Reshaping a nanobody against a Lachnospiraceae PRD domain-containing protein

The starting design is a 125-residue nanobody that sits against a mostly helical surface of its target, a PRD domain-containing protein from Lachnospiraceae. All structures and binding outcomes here are computational estimates, and none has been measured.

Target sequence: MKNLFRMRDFLTHLKFFAARVFDHMEYKDTMQEIYKVMVEQNENAFSGVKKIAEYIKKQYNYKLTIDEQLYLLIHIKRILDEQTK

Starting binder: EVQLQASGGGFVQPGGSLRLSCAASGYTDDIILIGWFRQAPGKEREFVSAIIISDSGDTYYADSVKGRFTISRDNSKNTVYLQMNSLRAEDTATYYCAPVARSPFLSGGSSYGYWGQGTQVTVSS

The predicted pose of the binder on its target:
């Protein structure tokens, strides 16, 4: 016997999953745009981000996400700004 | 959970000005960057401006709005503004604010998540 209630729950779950996938794709596109703009104005901090990302990939075989890179960029920038004042 | 609400949209003539507000509620300690975005009918959502939520308060702008738009934050850290000057027809869009970057040290959902309704800005032709 088919359970019609289970089929409806499955279809509802697929809808939520698809919505999350689309939201995640749009999020990535906007994050890349913002990161590009921020990197253009913070090349010294970006150099630090690249070094850390390379080290982590080499030592731990882990690729930093764009969220993690953006977080690092902002904090390295703060450190560099403090050194010039 | 953080929720950001954009408001202050309206109808304005070309060359006019509007000021949008983005009010934050919930936990804001893990937000390090807040951004403004816009979407015109039939177009993809695009970046407008962002501000770092820190003592520096550094700001960033898309090329299309540089010199015309100014992002700022009040002292309470709960509200971000977008001052829009020299408005043009091509600025007509629904404007949204969202947390762009959050601290990865705090567990929780994506810094993106929910955009809300946005606020409509219409520049008359």
């Amino acid at each position: 016997m088919k359970n019609l209630f289970r089929m409806r729950d499955f279809l509802t779950h697929l809808k939520f999953f698809a919505a999350r996938v689309f939201d995640h794709m749009e999020y990535k596109d906007t994050m890349q745009e913002i990161y590009k703009v921020m990197v253009e104005q913070n090349e010294n901090a970006f150099s630090g981000v690249k070094k850390i990302a390379e080290y982590i990939k080499k030592q731990y075989n882990y690729k930093l996400t764009i969220d993690e890179q953006l977080y690092l960029l902002i904090h390295i920038k703060r450190i560099l700004d403090e050194q010039t004042k | 959970e953080v929720q950001l609400q954009a408001s202050g949209g309206g109808f304005v003539q070309p060359g006019g000005s509007l000021r949008l507000s983005c009010a934050a509620s919930g936990y804001t300690d893990d937000i390090i960057l807040i951004g403004w975005f816009r979407q015109a009918p039939g177009k993809e959502r695009e970046f407008v401006s962002a501000i770092i939520i820190s003592d520096s308060g550094d700001t960033y702008y898309a090329d299309s709005v540089k010199g015309r738009f100014t992002i700022s934050r009040d002292n309470s850290k709960n509200t971000v503004y977008l001052q829009m000057n020299s408005l043009r027809a091509e600025d007509t869009a629904t404007y949204y604010c969202a947390p762009v970057a959050r601290s990865p040290f705090l567990s929780g959902g994506s810094s993106y998540g929910y955009w809300g309704q946005g606020t409509q800005v219409t520049v008359s032709s």

Numbering is sequential along each chain, without an antibody scheme. Binder framework residues Phe37, Phe47 and Tyr60 cover the target from Thr30 to Asn42. In the binder's CDR1 and CDR2 loops, Ile32, Leu33 and Ile52 meet the surface around target Met38 and Ile74, while binder Asp58 forms a salt bridge with target Lys77. CDR3 lies over target Tyr27, Leu70 and Tyr71. Each mutant is made from the best binder so far, called the template.

The first mutant, I52L+R102E, is predicted to improve binding and becomes the template. Binder Leu52 keeps the contact with target Lys77 but leaves Met38 and Ile74, while position 102 still only grazes target Tyr71. The binder resettles and gains hydrogen bonds to target Asp81 and Gln41, so the benefit may come from the new placement.

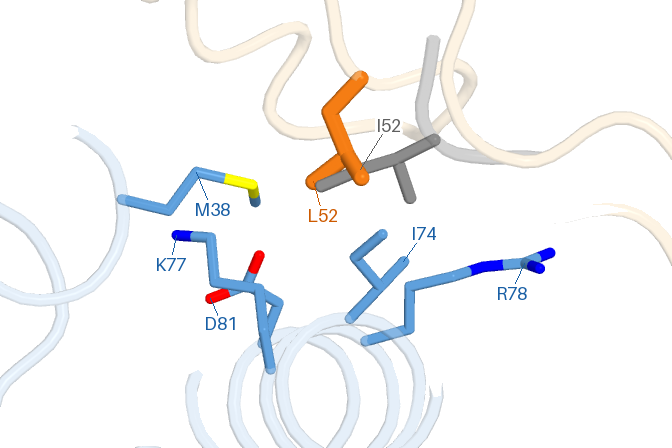
I52L beside target Met38, Ile74 and Lys77, with the old side chain in gray, the new one in orange and target residues in blue. The close-ups each come from a single predicted structure, whose polar contacts are dashed; a bond that most other predictions lack is treated as absent in the text.

I32T+Y112L is predicted to be neutral, and the template stays. Binder Thr32 retains target Ile74 and Arg78 but loses His75, and binder Leu112 gives up the tyrosine's contact with target His24. Neither lost contact seems essential in this setting.

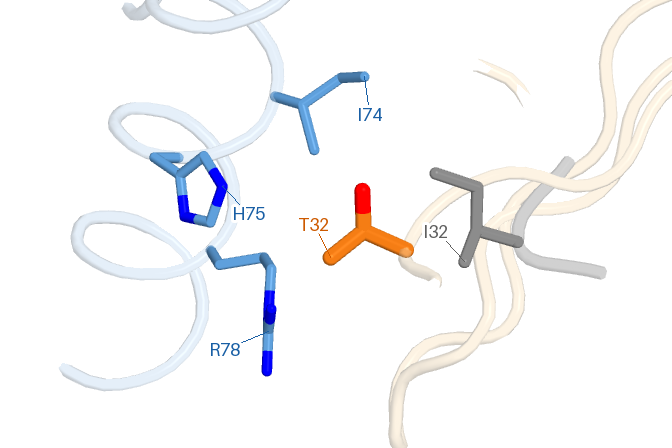
I32T beside target Ile74, His75 and Arg78.

S111L+Y112F is computed to be favorable and is carried forward. Where serine had no stable partner, binder Leu111 nestles against target Asp67, Leu70 and Tyr71. The ring at binder position 112 moves from target His24 to Met31 and Ile34. Burying these largely nonpolar surfaces plausibly explains the gain, though neither substitution can be credited alone.

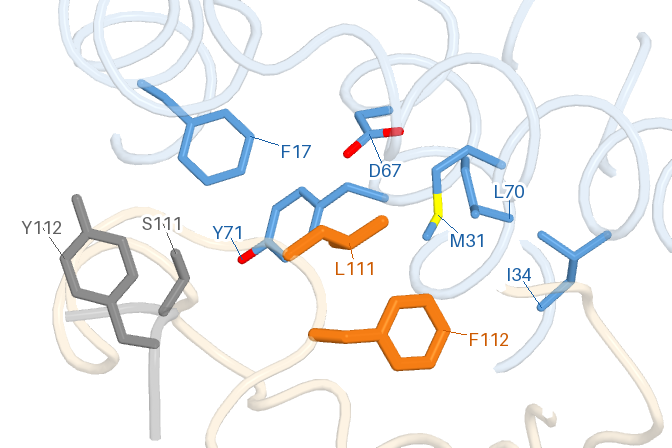
S111L+Y112F with target Met31, Ile34, Asp67, Leu70 and Tyr71, the old binder overlaid on the new pose.

L52G+I53T+F112K is predicted to impair binding severely and is dropped. All three positions disengage as the binder moves, losing packing against target Lys77, Arg78, Met31 and Ile34 and a backbone hydrogen bond to target Arg78. Glycine has no side chain to bury, and charged lysine is probably a poor match for the nonpolar patch.

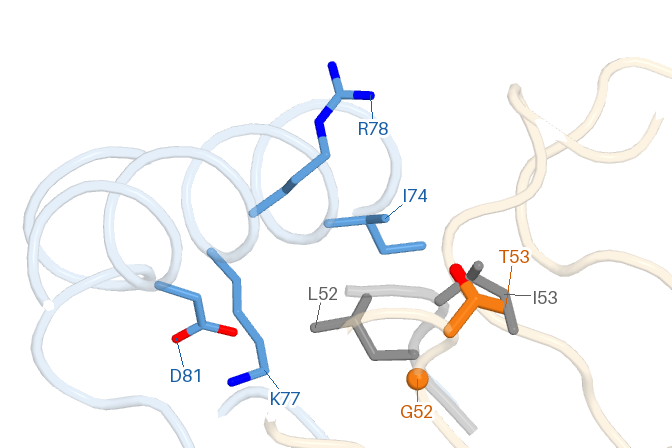
L52G+I53T near target Ile74, Lys77 and Arg78.

For V100T+L111P+F112Y, the computed effect is unfavorable. Binder Thr100 trades target Ile74 for Met31, while binder Pro111 and Tyr112 relocate to the target stretch from Asp23 to Tyr27. The tyrosine hydrogen bonds to the target backbone there, which apparently does not repay the lost hydrophobic packing.

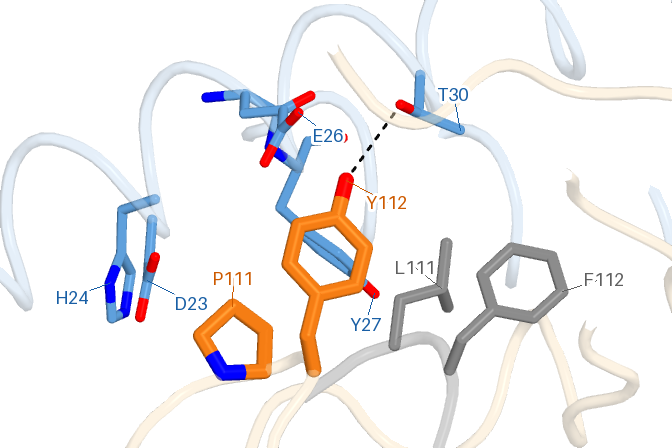
L111P+F112Y with target Asp23, His24, Glu26 and Tyr27, the old binder overlaid on the new pose.

S56T+S103N leaves predicted binding about the same and is not adopted. Threonine preserves serine's hydroxyl, and binder position 56 still hydrogen bonds to target Asp81. Binder Asn103, like the serine before it, only brushes target Tyr71.

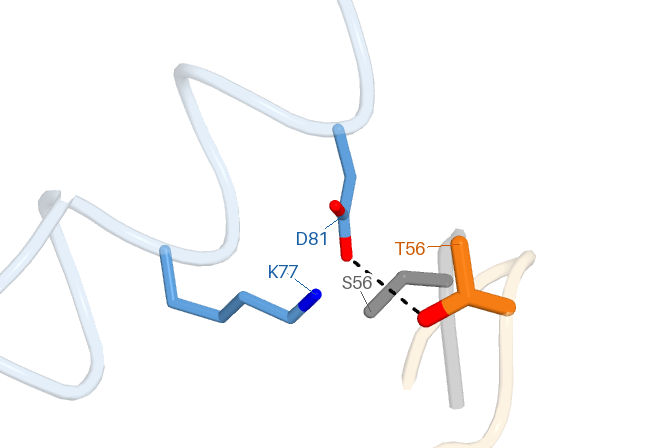
S56T beside target Lys77 and Asp81.

S54H+F112L is predicted to be deleterious. Binder position 54 loses its faint contact with target Arg78 and Asp81. In an altered pose, binder Leu112 rests on target Tyr27 instead of Met31 and Ile34, which suggests that being hydrophobic may not be enough to hold phenylalanine's place.

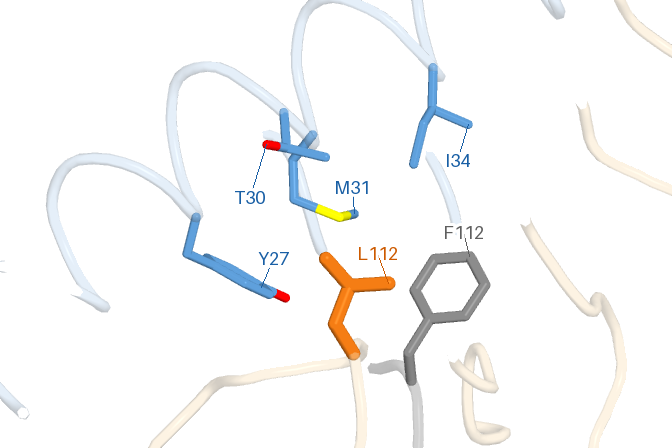
F112L among target Tyr27, Met31 and Ile34.

L33P+G109A is computed to be strongly unfavorable. Binder Pro33 loses leucine's hold on target Met38 and Ile74, and binder Ala109 loses glancing contacts with target Phe17 and Val21. Neighboring binder Ile32 also comes away from the target. Both substitutions restrict the backbone, so either could distort its loop.

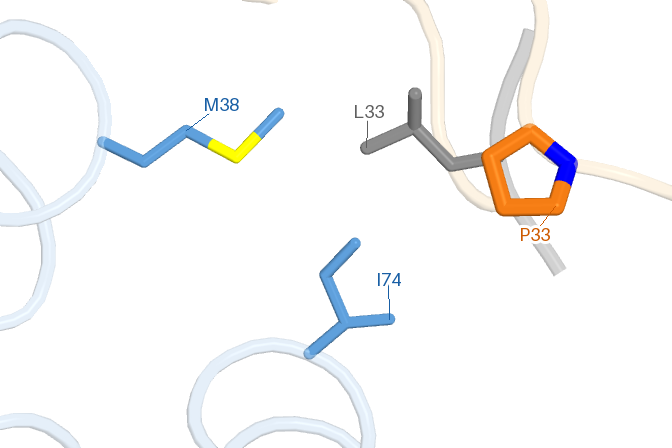
L33P near target Met38 and Ile74.

L52W+T59Q is predicted to impair binding. Binder Trp52 adds target Met38 and Ile74 to its contacts, but binder Leu33 loses those same partners, as though the large ring displaces it. Binder position 59 keeps its backbone hydrogen bond to target Gln41. A larger side chain can gain surface at a neighbor's expense.

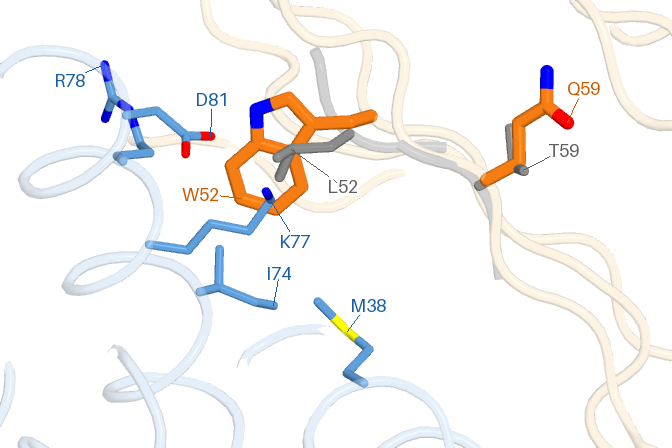
L52W+T59Q with target Met38, Ile74, Lys77 and Arg78.

The prediction for I32D+L111Y is unfavorable. Binder Asp32 forms a salt bridge with target Arg78 but loses His75. Binder Tyr111 leaves the site formed by target Asp67, Leu70 and Tyr71 and only skims target Arg20, Asp23 and Tyr27. The new charge pair seems unable to offset the lost packing.

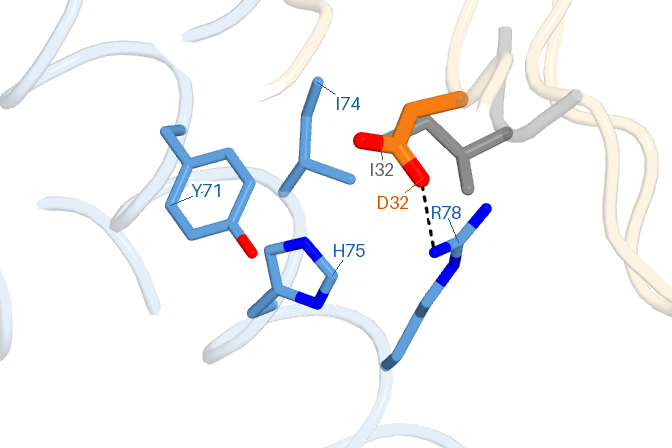
I32D beside target Ile74, His75 and Arg78.

L33V+S56T is computed to make little difference, so the template stands. The shorter binder Val33 keeps target Ile74 but no longer reaches Met38, and binder Thr56 again bonds to target Asp81. Contacts gained elsewhere, including binder Phe37 with target Ile34, may balance the losses.

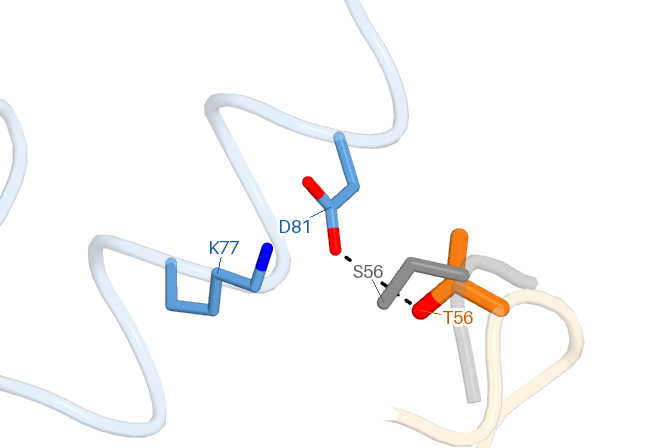
S56T with target Lys77 and Asp81.

E102G+S110F is predicted to be deleterious. Binder Gly102 loses glutamate's salt bridge with target Arg6 and its backbone hydrogen bonds to target Tyr71 and His75. Binder Phe110 finds no lasting partner where serine had light contacts. The binder changes position, perhaps because glycine loosens CDR3.

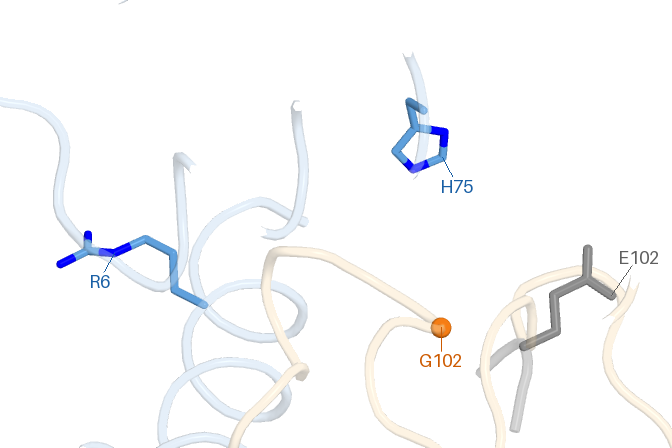
E102G near target Arg6 and His75.

I32L+S54D+P104R is predicted to be beneficial and becomes the template. Binder Leu32 keeps target Ile74 and His75 and exchanges Arg78 for Tyr71. Elsewhere, binder Phe47 gains contacts with target Glu33 and Val37. Better packing may be responsible, but the other substitutions' contacts do not explain the gain: binder Asp54 sits near the like-charged target Asp81, and binder Arg104 loses proline's contacts with target Phe17 and Tyr71.

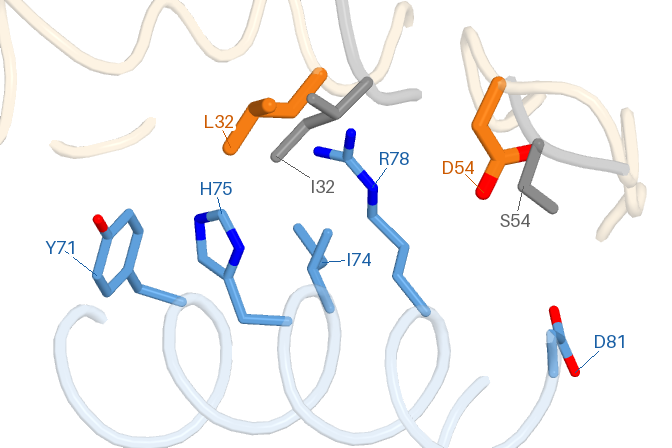
I32L+S54D with target Tyr71, Ile74, His75 and Asp81.

L111F+F112Y is computed to be unfavorable. Binder Phe111 packs against the same residues as leucine, but binder Tyr112 loses target Ile34, and the pair's backbone hydrogen bonds to target Tyr27 and Asp67 disappear. The bulkier pair may keep the loop from seating closely.

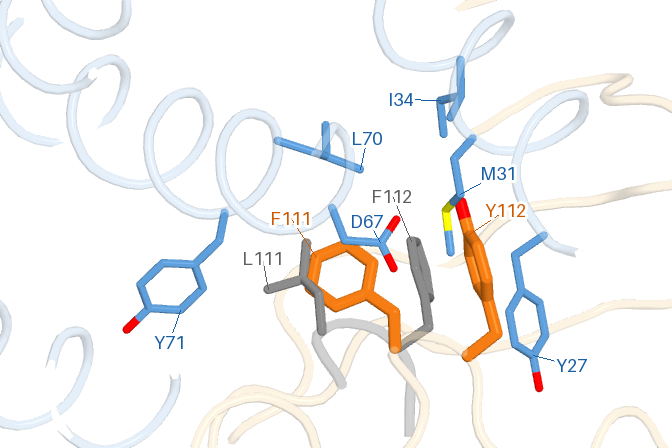
L111F+F112Y among target Tyr27, Met31, Ile34, Asp67 and Tyr71.

With S56T+L111F+F112Y, binding is predicted to be impaired. Binder position 56 trades a hydrogen bond to target Lys77 for contact with Asp81. The CDR3 pair again loses its backbone hydrogen bonds and target Ile34, and binder Phe111 also misses target Met31. The threonine provides no rescue.

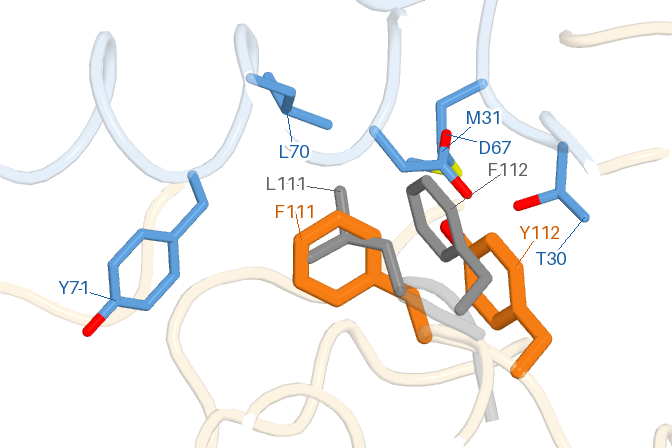
L111F+F112Y with target Met31, Asp67, Leu70 and Tyr71, the old binder overlaid on the new pose.

L52I+L111R+F112Y is predicted to be highly deleterious. Binder Ile52 leaves target Ile74 and Lys77, and binder Arg111 and Tyr112 both lose their footing as the complex rearranges. A new salt bridge between binder Arg104 and target Asp67 appears to be little compensation.

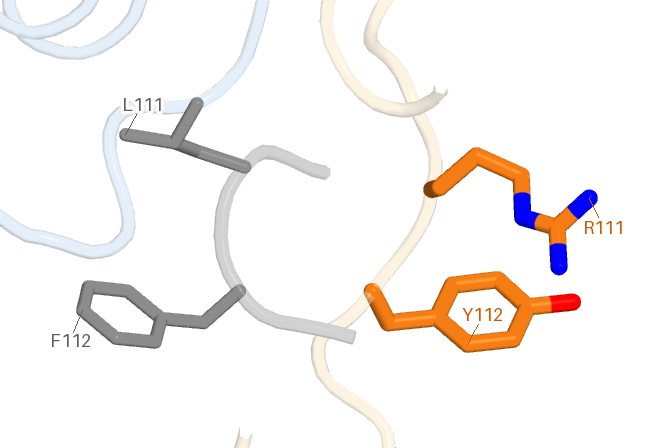
L111R+F112Y with the old binder overlaid on the new pose and no target residue near enough to draw.

L111R+F112Y alone is computed to be strongly unfavorable, so the large loss does not require L52I. Both binder positions again detach. This mutant differs from L111F+F112Y only at position 111, which points to arginine as the source of the extra damage. Despite the nearby target Asp67, the site seems to need a nonpolar side chain.

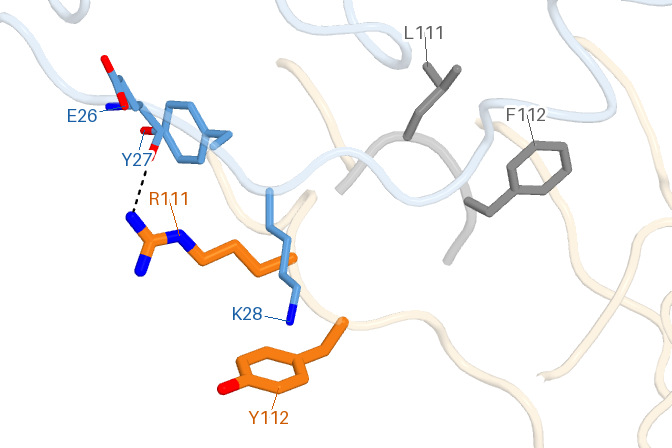
L111R+F112Y with target Glu26, Tyr27 and Lys28, the old binder overlaid on the new pose.

L33I+L52D+D54S is predicted to impair binding greatly. Binder Ile33 adds target Ile74, and binder Ser54 removes the like-charge pairing with target Asp81. However, binder Asp52 loses target Ile74 and scarcely reaches Lys77, while binder Glu102 loses its hydrogen bonds to target Tyr71 and His75. Putting a charge where leucine was packed is a plausible cause.

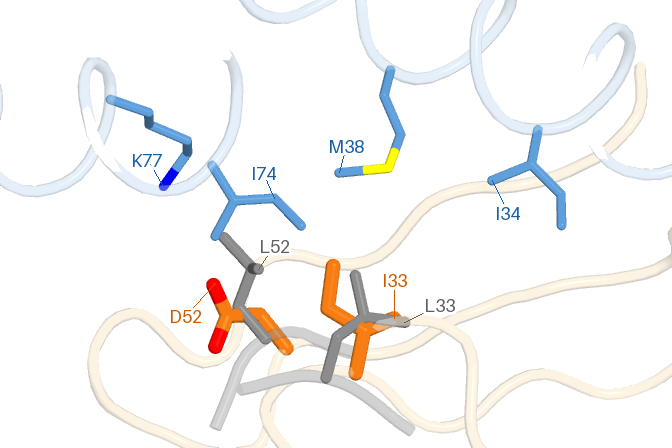
L33I+L52D with target Met38, Ile74 and Lys77.

G108N+L111S is computed to be unfavorable. Binder Asn108 gains a hydrogen bond to target Arg20, and binder Ser111 makes one to target Asp67, but leucine's packing against target Met31, Leu70 and Tyr71 is gone. The polar contacts apparently cannot replace it.

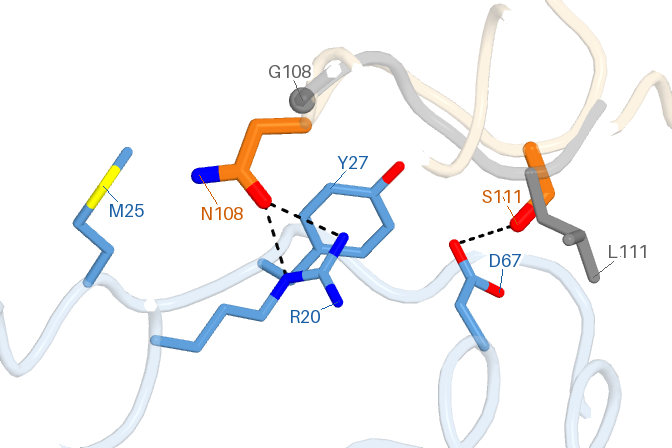
G108N+L111S with target Arg20, Tyr27 and Asp67, the old binder overlaid on the new pose.

The best design overall carries I32L+I52L+S54D+R102E+P104R+S111L+Y112F. It is predicted to bind far better than the starting design, and its interface is modelled with confidence.

Final binder: EVQLQASGGGFVQPGGSLRLSCAASGYTDDILLIGWFRQAPGKEREFVSAILIDDSGDTYYADSVKGRFTISRDNSKNTVYLQMNSLRAEDTATYYCAPVAESRFLSGGSLFGYWGQGTQVTVSS

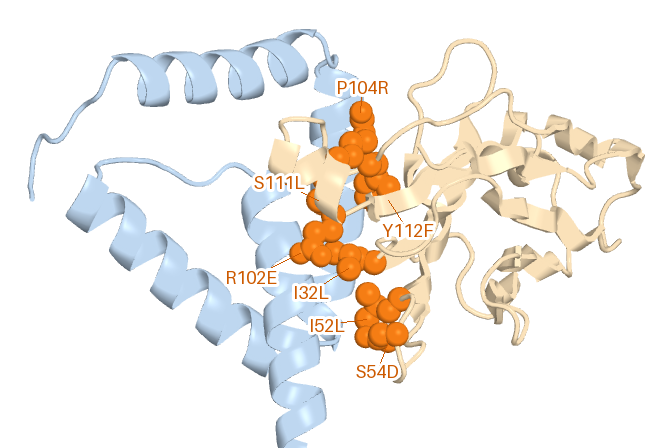
The final complex, with the target in pale blue, the binder in pale orange and side chains that differ from the start as orange spheres.

Against this target, the predictions favor a closely fitted hydrophobic pair in CDR3. Binder Leu111 lies among target Met31, Asp67, Leu70 and Tyr71, binder Phe112 covers target Met31 and Ile34, and both backbones hydrogen bond to target Tyr27. They also favor medium aliphatic side chains at binder positions 32, 33 and 52, facing target Met38 and the helix from Tyr71 to Lys77, although Thr32 and Val33 are tolerated in the binders tried.

Around this core, the favored design keeps binder framework aromatics Phe37, Phe47 and Tyr60 along target Thr30 to Asn42. Polar support comes from binder Glu102, bonded to target Tyr71 and His75, and from binder Ser56 and Asp58, paired with target Lys77.

The predictions disfavor binders that replace either member of the Leu111 and Phe112 pair, especially with a positive charge. They also disfavor those with glycine, aspartate or tryptophan at 52, proline at 33 or glycine at 102. Because the substitutions come in groups, most of these preferences are inferences, but the recurring pattern is that a new hydrogen bond or salt bridge is not predicted to make up for unseating the hydrophobic core.